How does an antibody grip a surface where greasy side chains lie among charges, and where strand backbone offers hydrogen bonds of its own? That is the problem posed by this patch of strands and helix on the acylphosphatase of Serratia proteamaculans.

Target sequence: MTQVCIAAYVYGVVQGVGFRYNTQHQATALGLSGYARNLDDGSVEVLACGEQPQVDKLVEWLKNGGPRSARVDRVLVEPRGAADFQGFSIRY

Starting antibody Fv: VH: QVQLVQSGAEVKKPGSSVKVSCKASGGSIKYDAISWVRQAPGQGLEYLGYILLVRNKRNYNEKFKGRVTITADKSTSTAYMELSSLRSEDTAVYYCARSNPQYVHPYGSLDVWGQGTMVTVSS VL: DVVMTQSPLSLPVTLGQPASISCRSSQSLLDIFGKNQLNWFQQRPGQSPRRLIYKASNRASGVPDRFSGSGSGTDFTLKISRVEAEDVGVYYCMQSVQSPVTFGQGTKLEIK

Structure prediction before any mutation:
């Protein structure tokens, strides 16, 4: 399977609602590495690396609204070059 | 249903600039990319660049980088394209077009088009 | 830049007969999720372009089912099963996988 990295920019009511922690849980369960980080514009940056099918599942989960307490209005996905992360962390 | 309405035709002299507007109505373009495409008389389509409003991201075709500036006013749902140092070969119809949800690249599929703005560059 | 090559550039067709337009790209149009980022547009005389097909084979809303798209990677085809008078115009393919977005040269469809 092909290793890919992407950055997903998640917009909506996504900060202060447990979004990053739930994303970490989902990504870890999928065997993905990377991070989730709040950005100044109110969005969450999700950088995820791993096997393409598992990255696809994470992106679909984000598009489908993430945790119940959040409202996801849009997910914008960009390809990223290979990166070497240890696990999936939350960045500040 | 989003509609894109562009500013009217312009006649310009070589060396000047033109700024074409593109106003969205019937919906939000907050999460969309607005692209600009031109078509010289009797010719095909040529991509100029885009603006992705929510990320404040701009990208220009390198052929026009340095002469093209794409901006937007979120409060009025209006995008602008400015082309400077005009030449006769810039005579064309200029279109704006929307890319709805994006995904890997915000250029998208250009699902809604403006009516076009004729810009004529002549002495 | 990704070069998009259409064939034929001029396509006279008898009313009611099928038409087929080829688009070939200089590079694969598959994105990182395995989706072909190839679009087809119709431009009727005096009008703005209108999207017909996106992601190689998906018909845009309001587009008649006589239009279909196929292909993958570098080779793509737009087919019209039965040409109608309203189909007169120029057809463009467009790739949206790499910057800058590039279009084919256009195929002018005319009724014989």
């Amino acid at each position: 399977m092909t290793q890919v990295c992407i950055a997903a920019y998640v917009y909506g009511v996504v900060q202060g609602v447990g979004f990053r922690y739930n994303t970490q849980h989902q990504a870890t369960a999928l065997g993905l590495s990377g991070y989730a980080r709040n950005l100044d514009d109110g969005s969450v940056e999700v950088l995820a690396c791993g096997e393409q099918p598992q990255v696809d599942k994470l992106v679909e989960w984000l598009k489908n609204g993430g945790p119940r307490s959040a409202r996801v209005d849009r997910v914008l996905v960009e390809p990223r070059g290979a990166a070497d992360f240890q696990g999936f962390s939350i960045r500040y | 249903q989003v509609q894109l309405v562009q500013s009217g035709a312009e006649v310009k002299k070589p060396g000047s600039s033109v700024k074409v507007s593109c106003k969205a109505s019937g919906g939000s373009i907050k999460y969309d990319a607005i692209s600009w495409v031109r078509q010289a008389p009797g010719q095909g389509l040529e991509y100029l660049g885009y603006i992705l409003l929510v990320r404040n991201k701009r990208n220009y075709n390198e052929k026009f980088k340095g002469r093209v500036t794409i901006t937007a006013d979120k409060s009025t749902s209006t995008a602008y394209m400015e082309l400077s140092s005009l030449r006769s070969e810039d005579t064309a119809v200029y279109y704006c077009a929307r890319s709805n949800p994006q995904y890997v690249h915000p250029y998208g599929s250009l699902d809604v088009w403006g009516q076009g703005t004729m810009v004529t560059v002549s002495s | 830049d990704v070069v998009m090559t259409q064939s034929p550039l001029s396509l006279p067709v008898t009313l009611g007969q099928p038409a087929s337009i080829s688009c070939r790209s200089s590079q694969s149009l598959l994105d990182i999720f395995g989706k072909n980022q190839l679009n087809w547009f119709q431009q009727r005389p005096g009008q703005s372009p209108r999207r017909l097909i996106y992601k190689a084979s998906n018909r845009a809303s309001g587009v008649p089912d006589r239009f279909s798209g196929s292909g993958s990677g570098t080779d793509f085809t737009l087919k019209i099963s039965r040409v109608e008078a309203e189909d007169v115009g120029v057809y463009y393919c467009m790739q949206s996988v790499q910057s800058p977005v590039t279009f084919g040269q256009g195929t002018k469809l005319e009724i014989k």

All structures and binding effects here are computed estimates, awaiting confirmation by experiment. Numbering runs sequentially along each chain. Antibody residues are marked heavy or light, unmarked residues are the target's, and the parent is the best design so far.

Initially, heavy Y31 rests against Y11, D73 and R74, heavy V104 pairs backbones with V77, and light F33 covers I6, D56 and V77.

## Design 1

Problem: What is the expected effect of heavy D32->Q, S99->G and N100->W?

Solution: They are expected to diminish binding slightly. The tryptophan reaches L76 and E78 in a shifted pose, but R74 loses its salt bridge to heavy D32 and its hydrogen bond to heavy Y31, perhaps outweighing that gain. The parent stays.

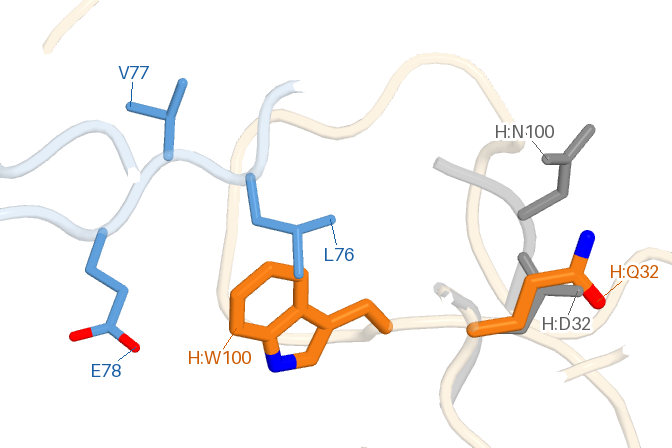
Heavy N100->W and D32->Q near L76, V77 and E78, with the old binder laid onto the new pose (old side chains gray, new orange, target blue). Each close-up shows one of several predicted models, with close polar atoms joined by dashes; the discussion ignores those that don't recur across predictions.

## Design 2

Problem: Heavy P101->V, Q102->D and H105->S: tighter, looser or the same?

Solution: About the same, by prediction. The aspartate forms a salt bridge with K63 while heavy D32 loses its bridge to R74, plausibly an even trade. We keep the parent.

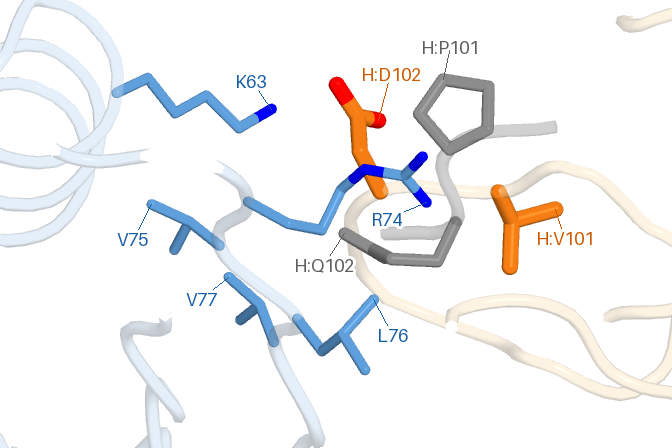
Heavy Q102->D and P101->V beside K63, R74 and L76.

## Design 3

Problem: Do heavy Y31->G, Q102->V and Y103->L strengthen or weaken the complex?

Solution: They greatly weaken the modelled complex, and no reliable pose emerges. Glycine removes the ring lying on Y11, D73 and R74. That is the likeliest cause, since the other two positions only brush the target. All three are dropped.

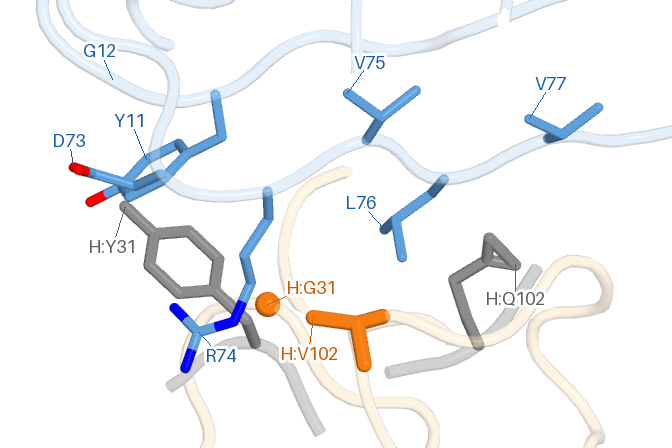
Heavy Y31->G and Q102->V with Y11, D73, R74 and V77.

## Design 4

Problem: What's the binding verdict on heavy R55->K?

Solution: Indifferent: no real change is predicted, so the parent stays. Lysine keeps the charge but gives up arginine's packing on Y9 and salt bridge to E78. New contacts elsewhere, including heavy Y103 with E60, may compensate.

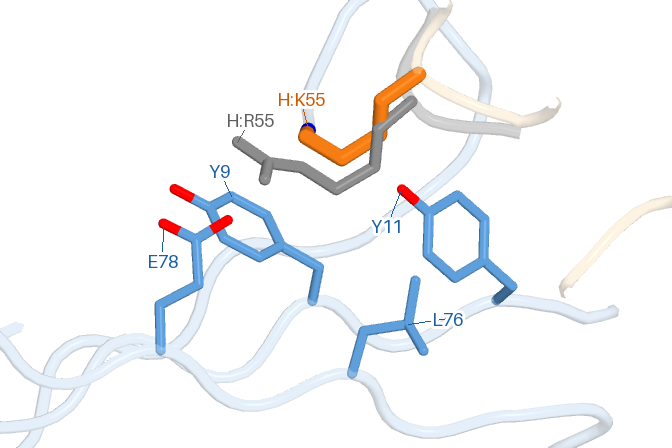
Heavy R55->K near Y9, Y11 and E78.

## Design 5

Problem: Do heavy Q102->D, Y103->F and H105->S favor or disfavor binding?

Solution: They are predicted to do neither. Phenylalanine settles against V59, E60 and K63, but light I32 leaves P79 and light F33 leaves V77. Packing seems merely redistributed, and the parent stands.

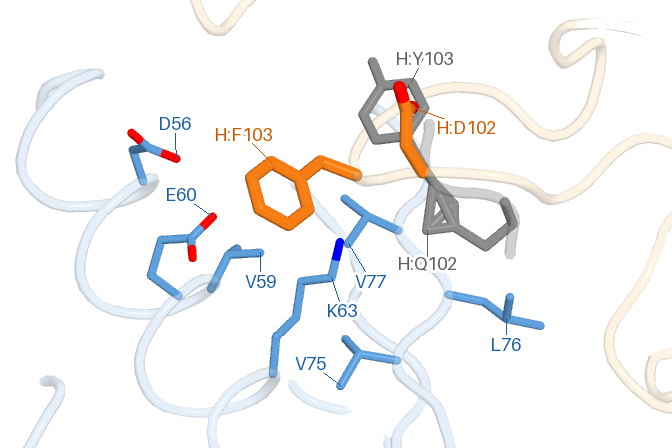
Heavy Y103->F and Q102->D beside V59, E60, K63 and V77.

## Design 6

Problem: What should we expect from heavy R55->F and P101->E with light I32->L?

Solution: Expect sharply diminished binding, so we discard them. Phenylalanine cannot form the salt bridge to E78, and leucine reshapes the side chain that meets P79, but without a trustworthy pose the cause stays open.

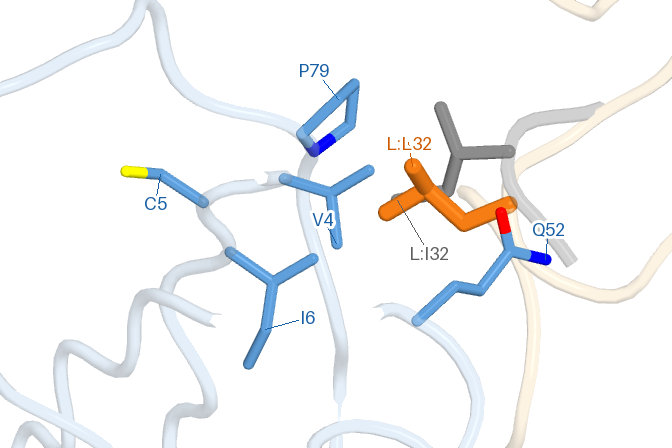
Light I32->L among V4, I6, Q52 and P79.

## Design 7

Problem: Give a verdict on heavy Y103->L: tighter, looser or the same?

Solution: Much the same, as computed. Either side chain only grazes V77, suggesting that this parent asks little of the ring. Other contacts come and go, and tyrosine stays.

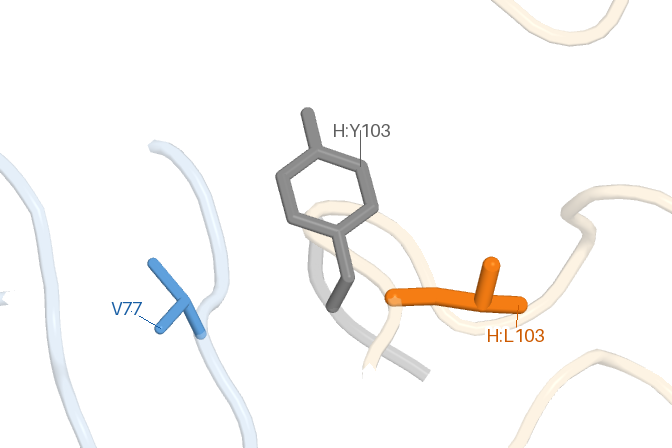
Heavy Y103->L next to V77.

## Design 8

Problem: Do heavy Y31->E and L52->Y with light I32->N strengthen or weaken the complex?

Solution: They are predicted to weaken it severely, leaving the pose uncertain. Glutamate puts a charge near acidic D73, tyrosine may crowd L76, and asparagine offers P79 a polar partner. Any could be responsible, and none is kept.

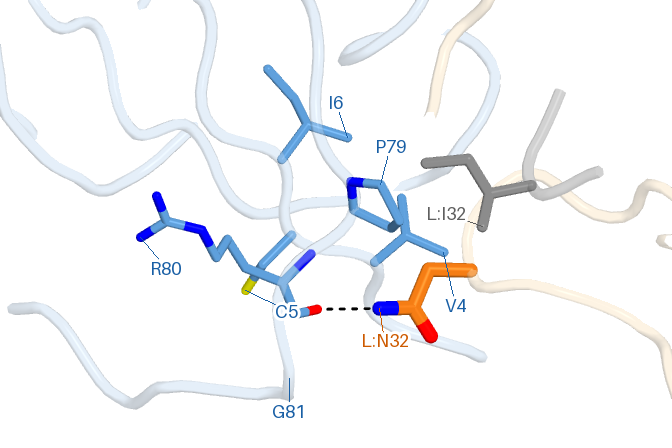
Light I32->N near V4, I6 and P79.

## Design 9

Problem: What's the verdict on heavy N100->W and Y107->P with light F33->L?

Solution: Favorable: stronger predicted binding, and a new parent. Tryptophan lies against R74, which asparagine hardly reached, and aromatic faces suit arginine's flat, charged end. Light L33 trades I6 and V77 for the helix's V55 and V59, keeping D56. Heavy position 107 makes no lasting contact before or after, while heavy Q102 gains a backbone hydrogen bond with V77. We cannot divide the credit.

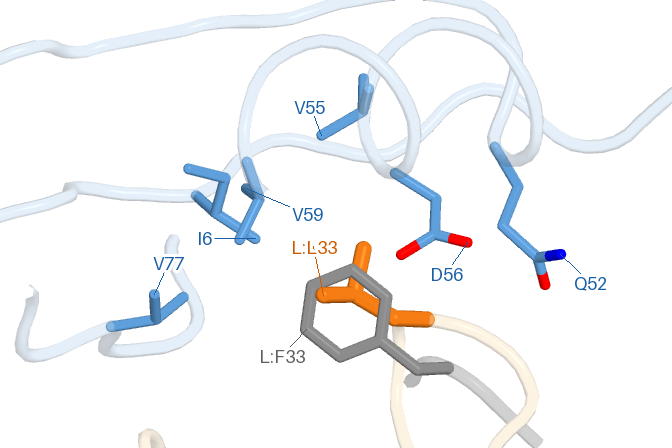
Light F33->L among I6, V55, D56, V59 and V77.

## Design 10

Problem: Does heavy W100->E favor or disfavor binding?

Solution: It slightly favors binding in the prediction. Glutamate still lies along R74 and adds a salt bridge to it, which probably explains the gain. This becomes the parent.

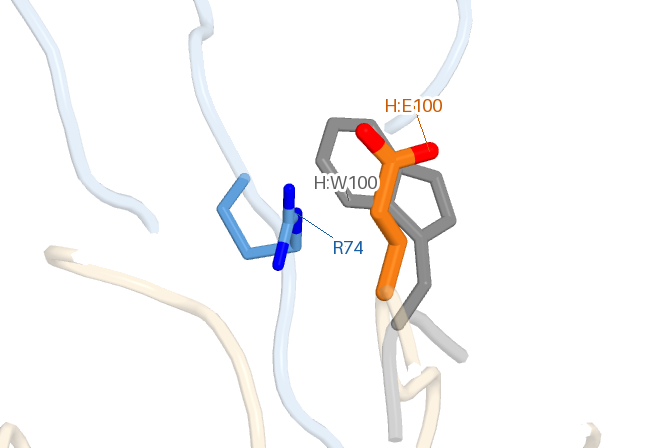
Heavy W100->E beside R74.

## Design 11

Problem: What is the expected effect of heavy E100->W, P101->G and L110->M?

Solution: They are expected to enhance binding slightly, and all carry forward. R74 loses its salt bridges to heavy positions 32 and 100 but regains the tryptophan. Glycine gives up proline's contact with L76 and hydrogen-bonds to R74 through its backbone, while heavy V104 settles onto L76 and E78. Added flexibility may let the loop fit better, though heavy M110, with no steady target contact, could help indirectly.

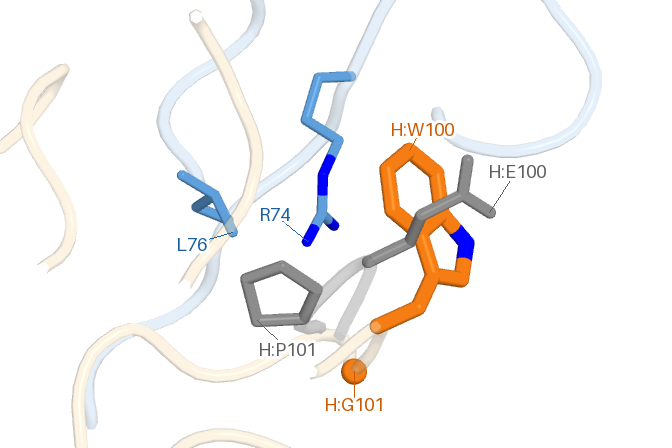
Heavy P101->G and E100->W with R74 and L76.

## Design 12

Problem: Heavy Y31->E with light I32->Y and L33->Y: tighter, looser or the same?

Solution: Far looser, by prediction, with no dependable pose. The ring against Y11 disappears again, and two tyrosines may be too bulky for the patches around I6 and V55. The parent stays.

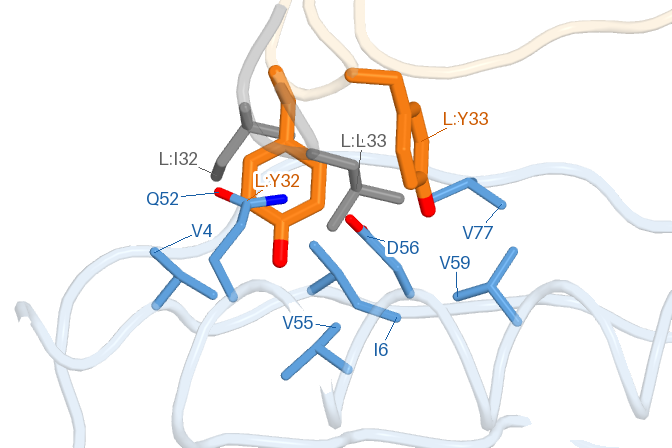
Light I32->Y and L33->Y near V4, I6, V55 and V59.

## Design 13

Problem: Does heavy Y103->L strengthen or weaken the present complex?

Solution: It weakens the modelled complex, so tyrosine stays. Both residues pack against V77, but heavy G101 loses its bond to R74 and heavy V104 leaves L76. Two salt bridges return, apparently without compensating. This mutation is neutral in design 7, so the ring may now help hold the altered loop in place.

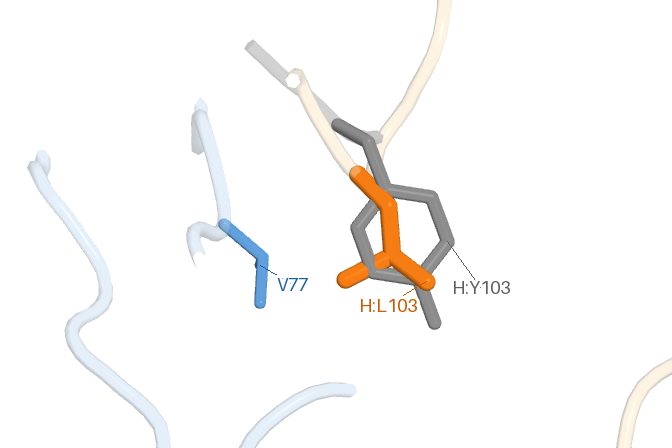
Heavy Y103->L beside V77.

## Design 14

Problem: What's the verdict on heavy Q102->L and Y103->F with light L33->F?

Solution: Unfavorable: much weaker predicted binding. Leucine cannot make glutamine's hydrogen bond to K63, and light F33 may fit the helix less well. With no credible pose, these remain guesses. We keep the parent.

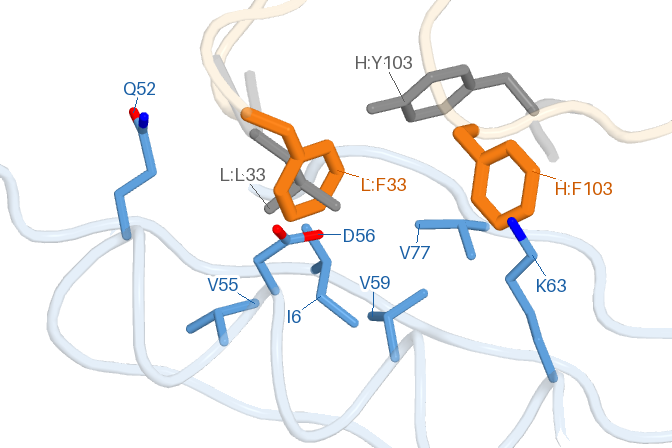
Light L33->F and heavy Y103->F with V55, V59, K63 and V77.

## Design 15

Problem: Do heavy V54->Y and G101->W with light K35->R favor or disfavor binding?

Solution: They strongly disfavor predicted binding, and the pose is unresolved. Tryptophan may not fit where glycine approaches R74, although the other mutations could disturb packing on Y11 and the salt bridge to D56. None carries forward.

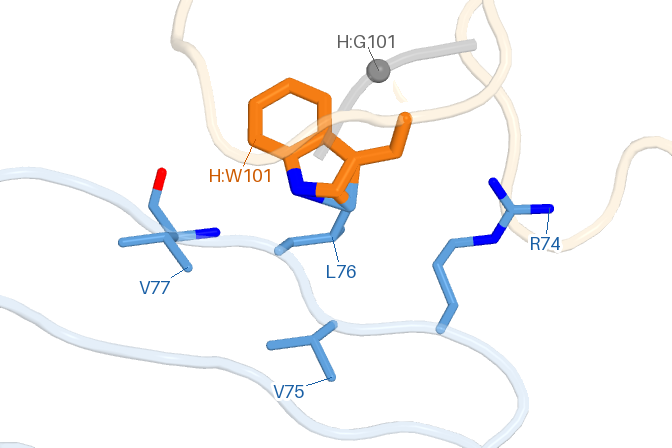
Heavy G101->W near R74, V75, L76 and V77, with the old binder laid onto the new pose.

## Design 16

Problem: What should we expect from heavy S99->F?

Solution: Expect diminished binding. Serine skims R74, whereas phenylalanine finds no stable target contact. Heavy Y31, L52 and G101 lose contacts with D73, L76 and R74 respectively, suggesting that the bulk displaces neighboring loops. Salt bridges return to R74 and E78, yet the parent stays ahead.

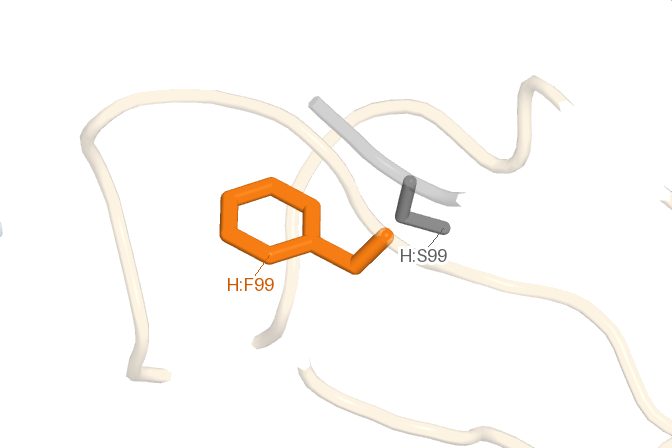
Heavy S99->F, with no target residue close enough to draw.

## What the target wants

The best overall is design 11: VH: QVQLVQSGAEVKKPGSSVKVSCKASGGSIKYDAISWVRQAPGQGLEYLGYILLVRNKRNYNEKFKGRVTITADKSTSTAYMELSSLRSEDTAVYYCARSWGQYVHPPGSMDVWGQGTMVTVSS VL: DVVMTQSPLSLPVTLGQPASISCRSSQSLLDILGKNQLNWFQQRPGQSPRRLIYKASNRASGVPDRFSGSGSGTDFTLKISRVEAEDVGVYYCMQSVQSPVTFGQGTKLEIK

It carries heavy N100->W, P101->G, Y107->P and L110->M with light F33->L. Its predicted binding is far better than the start's, and its interface is modelled with confidence.

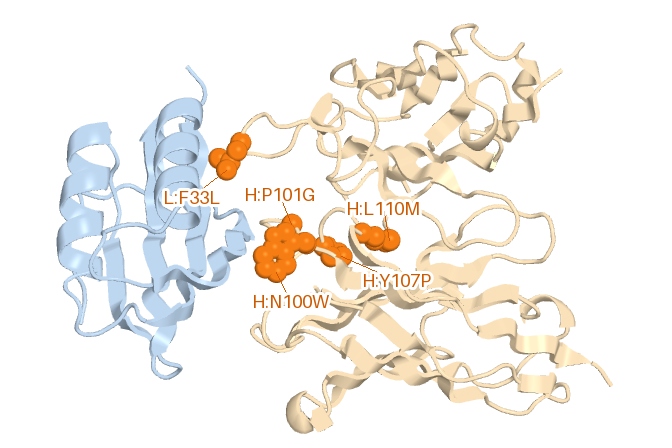
The whole final complex, target pale blue and binder pale orange, with side chains that differ from the start as orange spheres.

The predictions favor surrounding R74 with an aromatic ring at heavy 31, tryptophan or glutamate at heavy 100, and glycine's backbone at heavy 101. Along the strand, they favor backbone pairing with V77 through heavy Q102 and V104, with the glutamine also reaching K63 and tyrosine retained at heavy 103. Medium-sized aliphatic side chains cover much of the rest: heavy L52 on L76, heavy V54 on Y11, light I32 on V4, I6 and P79, and light L33 on V55 and V59. Light K35 supplies a positive partner for D56.

They argue against bulk at heavy 99 and against trading close fit for extra salt bridges. More tentatively, since those mutations come only in groups, they disfavor removing the heavy Y31 ring, replacing light I32 or putting a large ring at heavy 101.